# Substitutions in a nanobody against a diguanylate cyclase

Target, a sensor domain-containing diguanylate cyclase from Bacillaceae: MEEACNDPSSPFERIHPDDFELLNEKIYGGIDYTKPVIQRWRNIEGDFLWFEEYATPIYEEEQLVAVQGIIRNIDERVKFIQDIEYQMSHDPLTNIHNRQFFDNIAAKSNLDFDTPVAMILCDLDELKFMNDTYGHKKGDELIKAAANLLKRIFSEIAVVARVGGDEFAVLLIDRSKREVESLCELLMEEILLQNSLKKGPHISMSFGHAYRSHSKGNMDSLFMEADQKMFQDKRRRKEQKLVRAGR

Starting nanobody: DVQLVESGGGLVQPGGSLRLSCAYSGSSVRIRQMDWYRQAPGKERELVAGIFMGINPDADSTNYADSVKGRFTISRDSAKNTVYLQMNSLKPEDTAVYYCNAAGTLSSDVYDYWGQGTQVTVSS

Here is the predicted structure of the unmutated complex.
């Protein structure tokens, strides 16, 4: 357990920048002192750690002159909880978001706020063939390769999730229809480029996307249109293979 | 193994109506799409109407060729595994063999099925 000095000039140099306003409120009487304050403090190595403090204000002539308290390092507990929350929201094979996380964001977009939205649904072609011919480890490599490609394009701008064994979904929020179309074109180009380099498994995917200018009340129709387009792309790709095979 | 059974074709006068039915049976493939196509003598087969299946019939997505829009209606009865094509205000140009097509998935693979066709003749 670490005990900290609460001299106002000293604490502002060690507090995490995002916790500065909370520290200021603690020092100047803006918080409920009957409840713990959770803040991040820099250690001597420069790392920010999580601490819990029960602060006691000290008054002279009705003026706050100091804040003192007992501080406890809770960093391991906070990180343990964060690890559990991560596992609940992410796919263990690919480390992209899982179906549950994706469905939750889609539900919020349908009910809680109203923004432009787009959905891209992707389905790996021939995953069963890969598994049956080369084993499940090779199938897992294909799934990871597809997820990594989607992360490279979308992870900073969208929710990227594995929603089924061979299915992925991308939810884009607050983007224009033109931006979404450009991103879909980029996705197709990146698959062709990656396959041409022949440095990993060959990625073959079927796609569908849809756009709505308003998310509220429209997420089911958004999904339905994307799903239909993906299914039609899958049919078309199978038909092309049969023609090439002379069937 | 999915089988398609078509019915409802026949001879009708211009301005008349017919209802085509396409019943499918089999449980291994999840049917996702059902379409009606037609082929007149000497012409290529063309899409007439399609239905993409939602969770329930209220969520279905339908589409129509421009030549039949407003006159034909595609619908389904999920309890009977049957898709209907209601054809109203029939014209001689609608004379063709009408084919039911069903497409679905099993284990991420797509499977297509075709009916044998039913003749529709619109003649005075």
């Amino acid at each position: 357990m670490e005990e900290a000095c609460n001299d106002p000039s000293s604490p502002f140099e060690r507090i995490h920048p995002d916790d500065f306003e909370l520290l200021n409120e603690k020092i100047y009487g803006g918080i409920d002192y009957t409840k713990p304050v959770i803040q991040r403090w820099r250690n001597i190595e420069g790392d920010f750690l999580w601490f819990e403090e029960y602060a006691t204000p000290i008054y002279e002539e009705e003026q706050l002159v100091a804040v003192q308290g007992i501080i406890r390092n809770i960093d391991e507990r906070v990180k343990f909880i964060q690890d559990i929350e991560y596992q609940m929201s992410h796919d263990p094979l690919t480390n992209i978001h899982n179906r549950q996380f994706f469905d939750n964001i889609a539900a919020k977009s349908n009910l809680d706020f109203d923004t432009p939205v787009a959905m891209i649904l992707c389905d790996l072609d021939e995953l069963k063939f890969m598994n049956d011919t080369y084993g499940h480890k090779k199938g897992d490599e294909l799934i990871k390769a597809a997820a990594n490609l989607l992360k490279r394009i979308f992870s900073e701008i969208a929710v990227v999730a594995r929603v089924g064994g061979d299915e992925f979904a991308v939810l884009l929020i607050d983007r224009s229809k033109r931006e979404v179309e450009s991103l879909c074109e980029l996705l197709m180009e990146e698959i062709l480029l990656q396959n041409s380099l022949k440095k990993g498994p060959h990625i073959s995917m079927s796609f569908g996307h849809a756009y709505r200018s308003h998310s509220k009340g429209n997420m089911d129709s958004l999904f339905m249109e994307a799903d239909q387009k993906m299914f039609q792309d899958k049919r078309r790709r199978k038909e092309q293979k049969l023609v090439r095979a002379g069937r | 193994d999915v089988q398609l059974v078509e019915s409802g074709g026949g001879l009708v006068q211009p301005g008349g109506s017919l209802r085509l039915s396409c019943a499918y049976s089999g449980s291994s493939v999840r049917i996702r799409q059902m379409d009606w196509y037609r082929q007149a003598p000497g012409k290529e087969r063309e899409l007439v109407a399609g239905i993409f299946m939602g969770i329930n019939p209220d969520a279905d997505s339908t589409n129509y060729a421009d030549s039949v829009k407003g006159r034909f209606t595609i619908s389904r009865d999920s309890a009977k595994n049957t898709v209907y094509l209601q054809m109203n205000s029939l014209k001689p140009e609608d004379t063709a063999v009408y084919y039911c097509n069903a497409a679905g998935t099993l284990s991420s693979d797509v499977y297509d099925y075709w009916g044998q066709g039913t003749q529709v003749t619109v003649s005075s």

The site centers on a target helix bearing M224, D227, F231 and R235, beside loop residues including D166. Nanobody numbering is sequential. All structures, and all gains, losses and ties, are calculated rather than measured.

## Round 1

R32L+G54L+A59F+G104V changes all three nanobody CDRs. R32 forms a salt bridge with target D227 and lies against F231; G54 and A59 graze M224, and G104 grazes F231. The set is predicted to be strongly deleterious. No reliable pose emerges, and the lost salt bridge is only one possible cause.

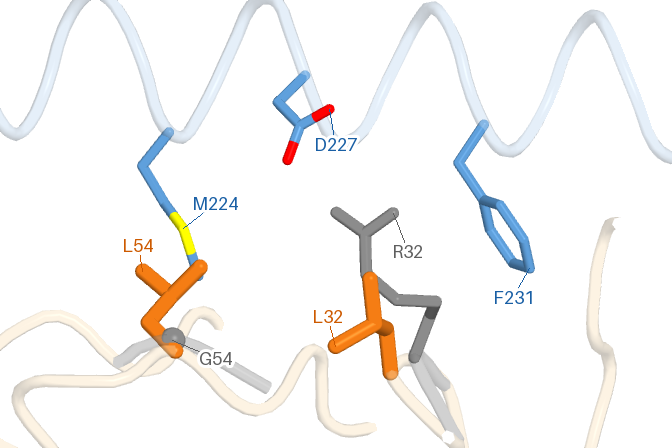
R32L and G54L, overlaid on the earlier pose near M224, D227 and F231, with old side chains gray, new ones orange and target residues blue. Throughout, dashed lines are the polar contacts of just the one model drawn; a bond that most other predictions lack is treated as absent in the text.

## Round 2

P57L replaces a CDR2 proline with no stable target contact. The effect is predicted to be neutral. Leucine reaches target M224, apparently to little advantage, and the working design keeps proline.

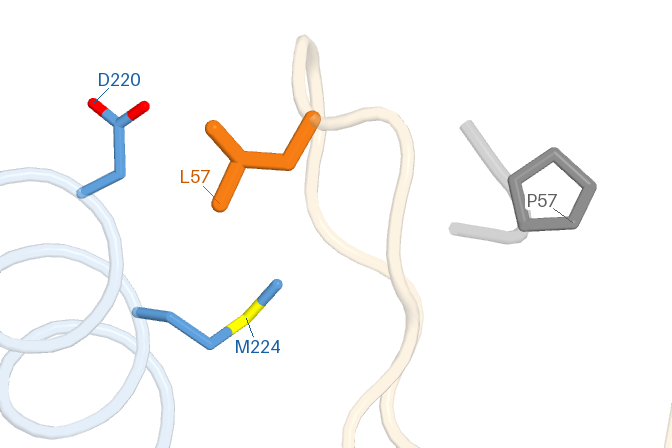
P57L near target D220 and M224, with the old binder overlaid on the new pose.

## Round 3

I55R alters another CDR2 residue lacking a lasting contact. It is predicted to boost binding and enters the working design. Arginine finds no steady partner either, so the contacts leave the gain unexplained.

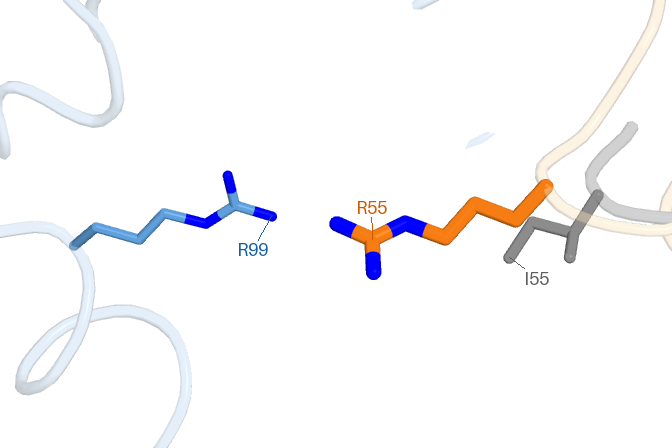
I55R near target R99.

## Round 4

In F52W+G104Y+S108R+V110S, the outgoing F52 rests on target M224, D227, Q228 and F231, while G104 skims F231. S108 hydrogen-bonds to L127 and K234, and V110 contacts F231, K234, R235 and K238. Predicted binding diminishes sharply. The variant has no dependable pose, and no single substitution can be blamed.

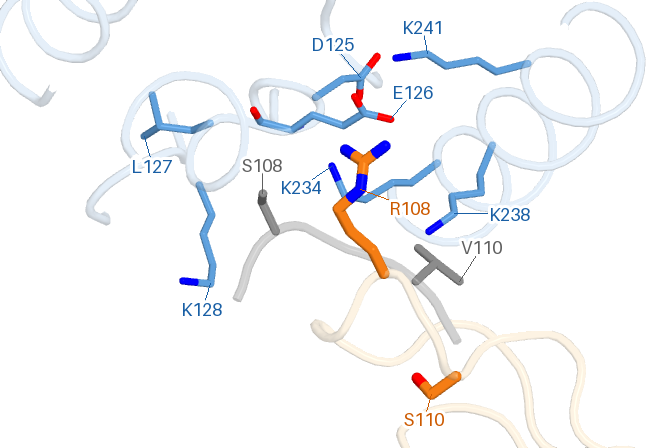
S108R and V110S, overlaid on the earlier pose near target L127, K234 and K238.

## Round 5

R32F alone replaces the CDR1 arginine that pairs with target D227 and leans on F231. This is predicted to be highly deleterious, leaving no credible pose. Phenylalanine offers packing but no charge, which suggests that the salt bridge matters.

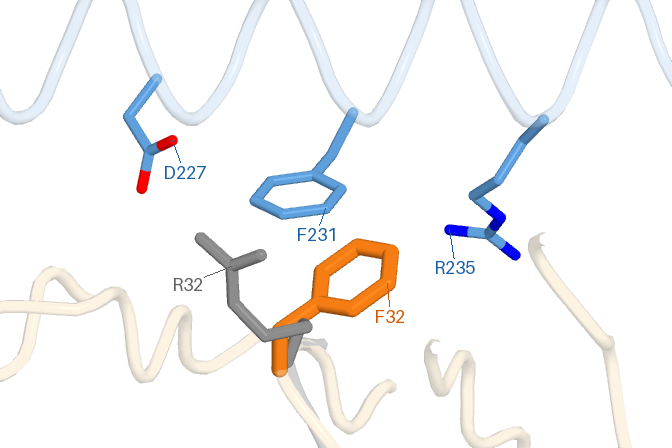
R32F beside target D227, F231 and R235.

## Round 6

F52Q exchanges the CDR2 ring lying across target M224, D227, Q228 and F231 for an amide. Binding is predicted to diminish greatly. Placement becomes uncertain, probably because flexible, polar glutamine cannot cover the helix as a flat hydrophobic ring does.

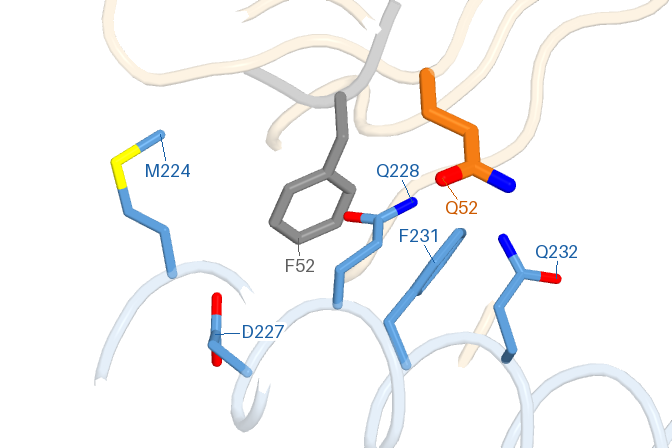
F52Q beside target M224, D227, Q228 and F231.

## Round 7

G104L adds a side chain where CDR3 only brushes target F231. The substitution is predicted to be deleterious. Leucine makes hardly more contact, and nanobody T105 leaves F231, although nanobody D35 and D109 gain salt bridges to R235 and K238. The loop may need glycine's small size or backbone freedom.

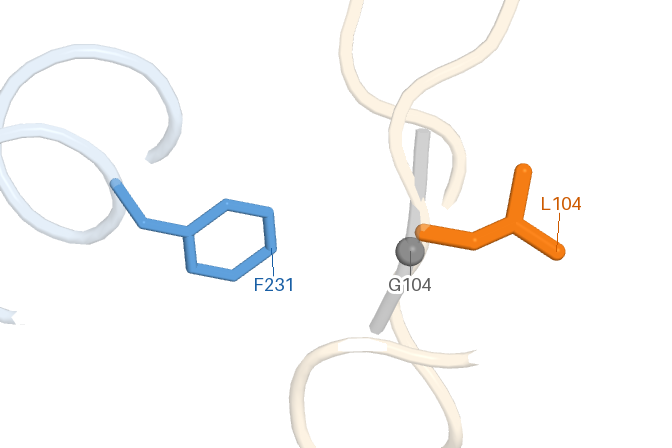
G104L beside target F231.

## Round 8

N56W+S107D changes N56 in CDR2, which has no stable contact, and S107 in CDR3, which rests against target K128. The pair is predicted to be beneficial and is carried forward.

W56 lies against target R99, V163 and F223 and hydrogen-bonds to target D103, while D107 keeps the K128 contact. Nanobody R55 now forms salt bridges with E167 and D227, and P57 reaches D220, though S61 loses its bond to Q228. Broader CDR2 contact plausibly helps, but neither substitution is tested alone.

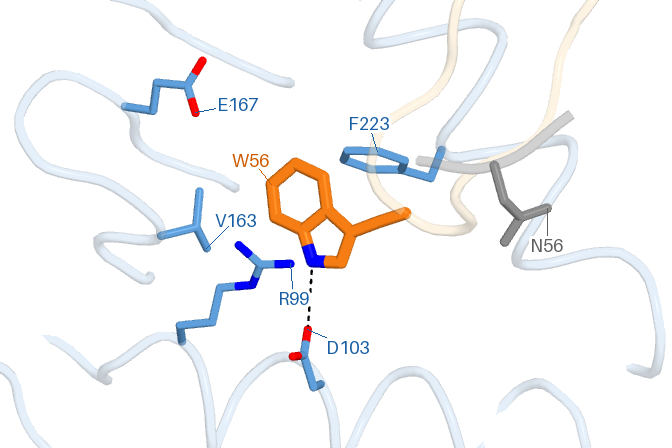
N56W near target R99, D103, V163 and F223, with the old binder overlaid on the new pose.

## Round 9

G54P+W56R+P57L+S108G comes next. G54 grazes target M224; W56 contacts R99, D103, V163 and F223; P57 touches D220; and S108 hydrogen-bonds to D166 and K234. Together they are predicted to boost binding, and all four join the working design.

P54 settles on M224, and L57 spans D220, F223 and M224. R56 retains tryptophan's packing partners and adds a salt bridge to E167, despite the nearby positive charge of target R99. G108 bonds through its backbone to E126, D166 and K234, and nanobody R55 switches a salt bridge from D227 to D166. The gain may reflect better charge pairing and closer fit, but belongs to the whole set.

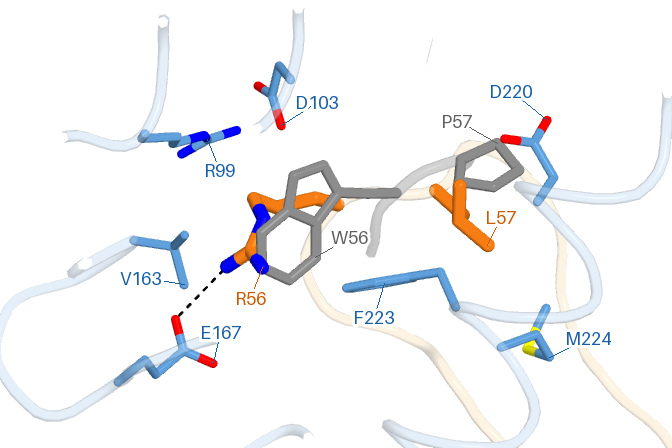
W56R and P57L among target R99, V163, E167, F223 and M224.

## Round 10

G104F+T105L+G108Y+D109W enlarges four CDR3 residues. G104 skims target F231 and T105 lies against it; G108 bonds to E126, D166 and K234; and D109 bonds to the E126 backbone. A strongly deleterious effect is predicted.

F104 still scarcely meets F231, L105 shifts to K234, Y108 rests on K128 and D166, and W109 on E126, K238 and K241. The added packing seems a poor exchange for the hydrogen bonds lost at nanobody positions 108 and 109.

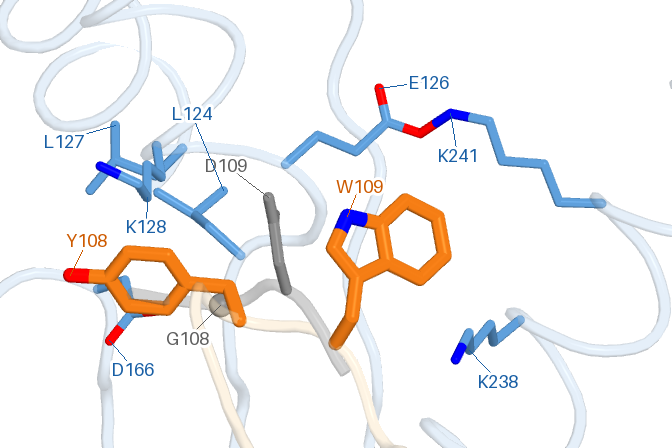
G108Y and D109W near target E126, K128, D166 and K238.

## Round 11

P54L+R56I replaces the proline on target M224 and the arginine that pairs with E167 and contacts R99, V163 and F223. The pair is predicted to diminish binding severely. No trustworthy pose remains; losing proline's rigidity, arginine's charge and reach, or both could be responsible.

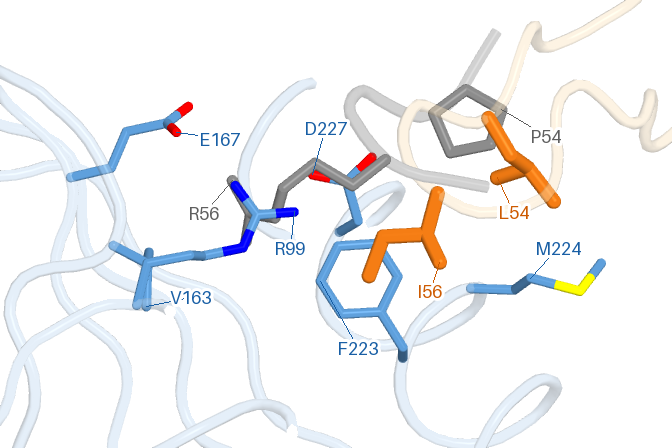
P54L and R56I near target V163, E167, F223 and M224.

## Round 12

Before L57Y+N101D+G104R+D109S, L57 covers target D220, F223 and M224, N101 hydrogen-bonds to R235, G104 brushes F231 and D109 bonds to E126. The combination is predicted to be very deleterious.

Y57 keeps the same partners and D101 forms a salt bridge with R235, but R104 and S109 make only glancing contact. Nanobody F52 leaves M224, and R55 trades D166 for D227. The new charge pair apparently cannot offset the other changes.

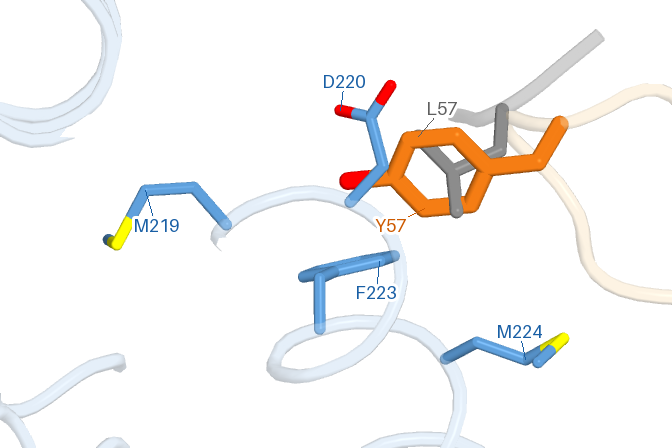
L57Y beside target D220, F223 and M224.

## Round 13

F52N+L106W alters the ring covering target M224, D227, Q228 and F231, along with the CDR3 leucine against K128. Predicted binding diminishes steeply, and the pose is unresolved. The result echoes F52Q, again suggesting that an amide is a poor replacement, though W106 may contribute.

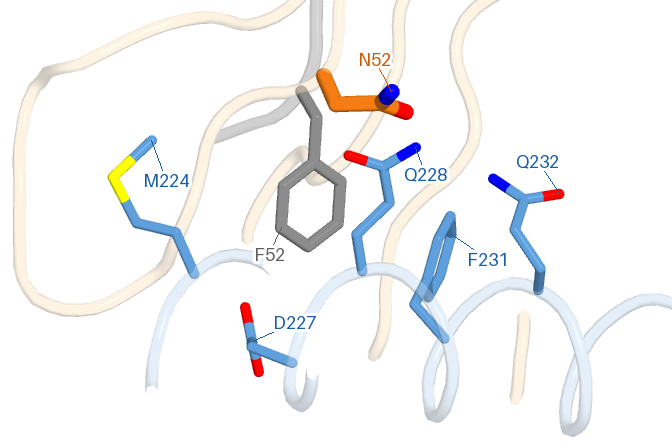
F52N beside target M224, D227, Q228 and F231.

## Round 14

L57W+G108Y puts aromatics in place of the leucine on target D220, F223 and M224 and the glycine bonded to E126, D166 and K234. The prediction is markedly deleterious. W57 holds no stable contact, and Y108 again exchanges backbone hydrogen bonds for packing on K128 and D166. Both rings may be too large for their positions.

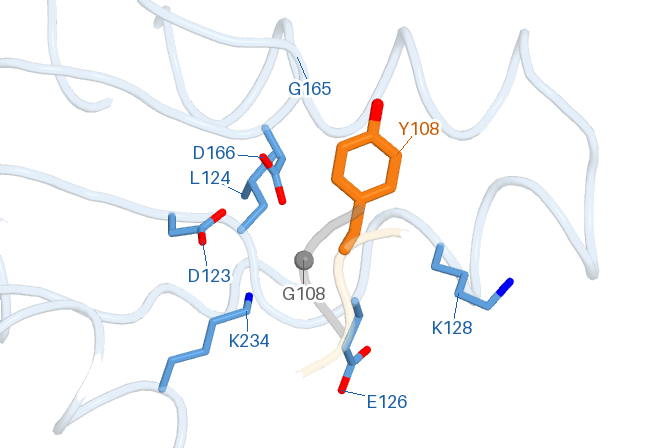
G108Y near target E126, K128, D166 and K234.

## Round 15

L57F+T105V changes the same leucine, on target D220, F223 and M224, and the threonine against F231. The two are predicted to diminish binding greatly.

V105 keeps F231, but F57 retains only F223. Nanobody R56 gives up V163 and E167 for a salt bridge with target D103, and R55 loses D166. The ring may displace CDR2, although valine's part cannot be separated.

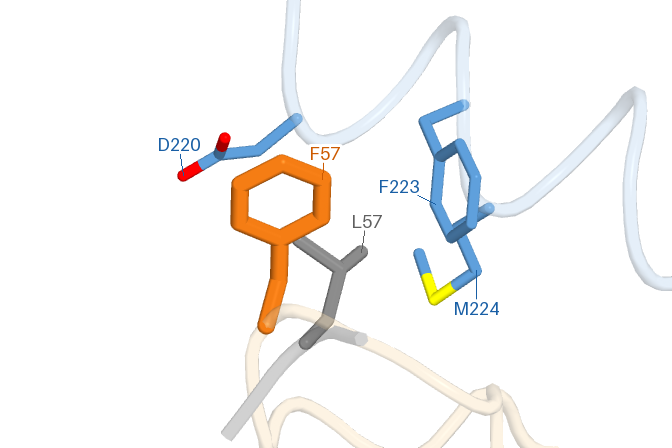
L57F beside target D220, F223 and M224.

## Round 16

D35Y+V110E replaces a CDR1 aspartate now just grazing target R235 and a CDR3 valine that lies against K234 and K238, its backbone bonded to K238. This is predicted to be strongly deleterious, with no convincing pose. Glutamate might seem suited to lysines, but valine may fit their hydrocarbon stems better, or Y35 may be at fault.

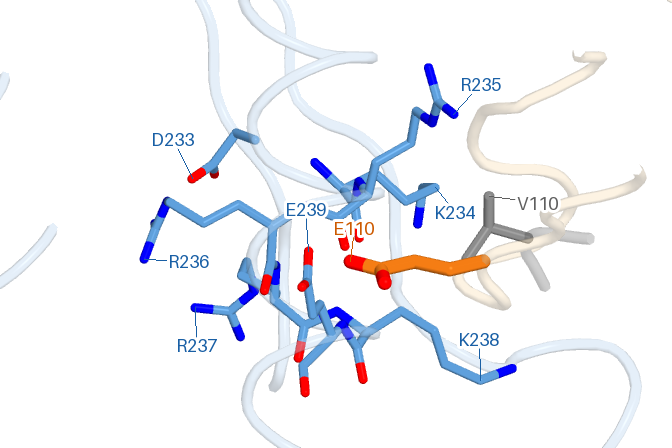
V110E, overlaid on the earlier pose near target K234, R235 and K238.

## What the predictions favor

The best design comes from round 9 and carries G54P+I55R+N56R+P57L+S107D+S108G. It is predicted to bind far better than the start, with a confidently modelled interface.

Final nanobody: DVQLVESGGGLVQPGGSLRLSCAYSGSSVRIRQMDWYRQAPGKERELVAGIFMPRRLDADSTNYADSVKGRFTISRDSAKNTVYLQMNSLKPEDTAVYYCNAAGTLDGDVYDYWGQGTQVTVSS

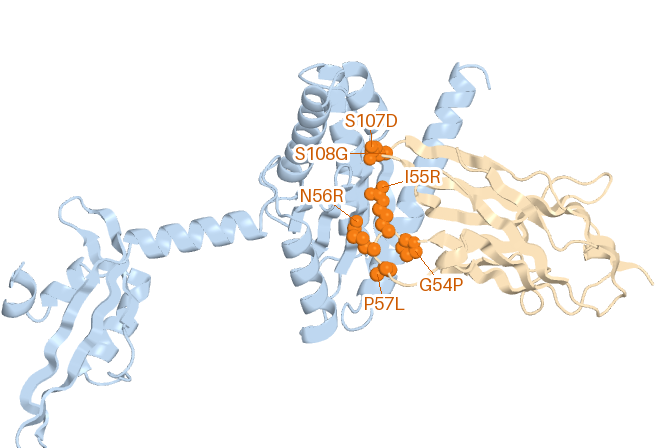
The final complex, with the target pale blue, the nanobody pale orange and side chains that differ from the start as orange spheres.

On the target helix, the predictions favor nanobody R32 paired with D227 and the F52 ring spanning M224 to F231, the two residues best supported by single substitutions. Target R235 takes polar partners in nanobody N101 and D112.

In CDR2, they favor arginines at 55 and 56 facing acidic target D166 and E167, flanked by compact, nonpolar P54 and L57 on the patch around F223 and M224. In CDR3, they favor a close-lying backbone: D107, G108 and D109 hydrogen-bond along target E126 to K128, and V110 rests on K234 and K238.

The predictions argue against removing the charge at nanobody position 32, placing an amide at 52 or enlarging G104. Aromatics at 57 and bulky residues at 108 also look unfavorable, though they appear only alongside other substitutions.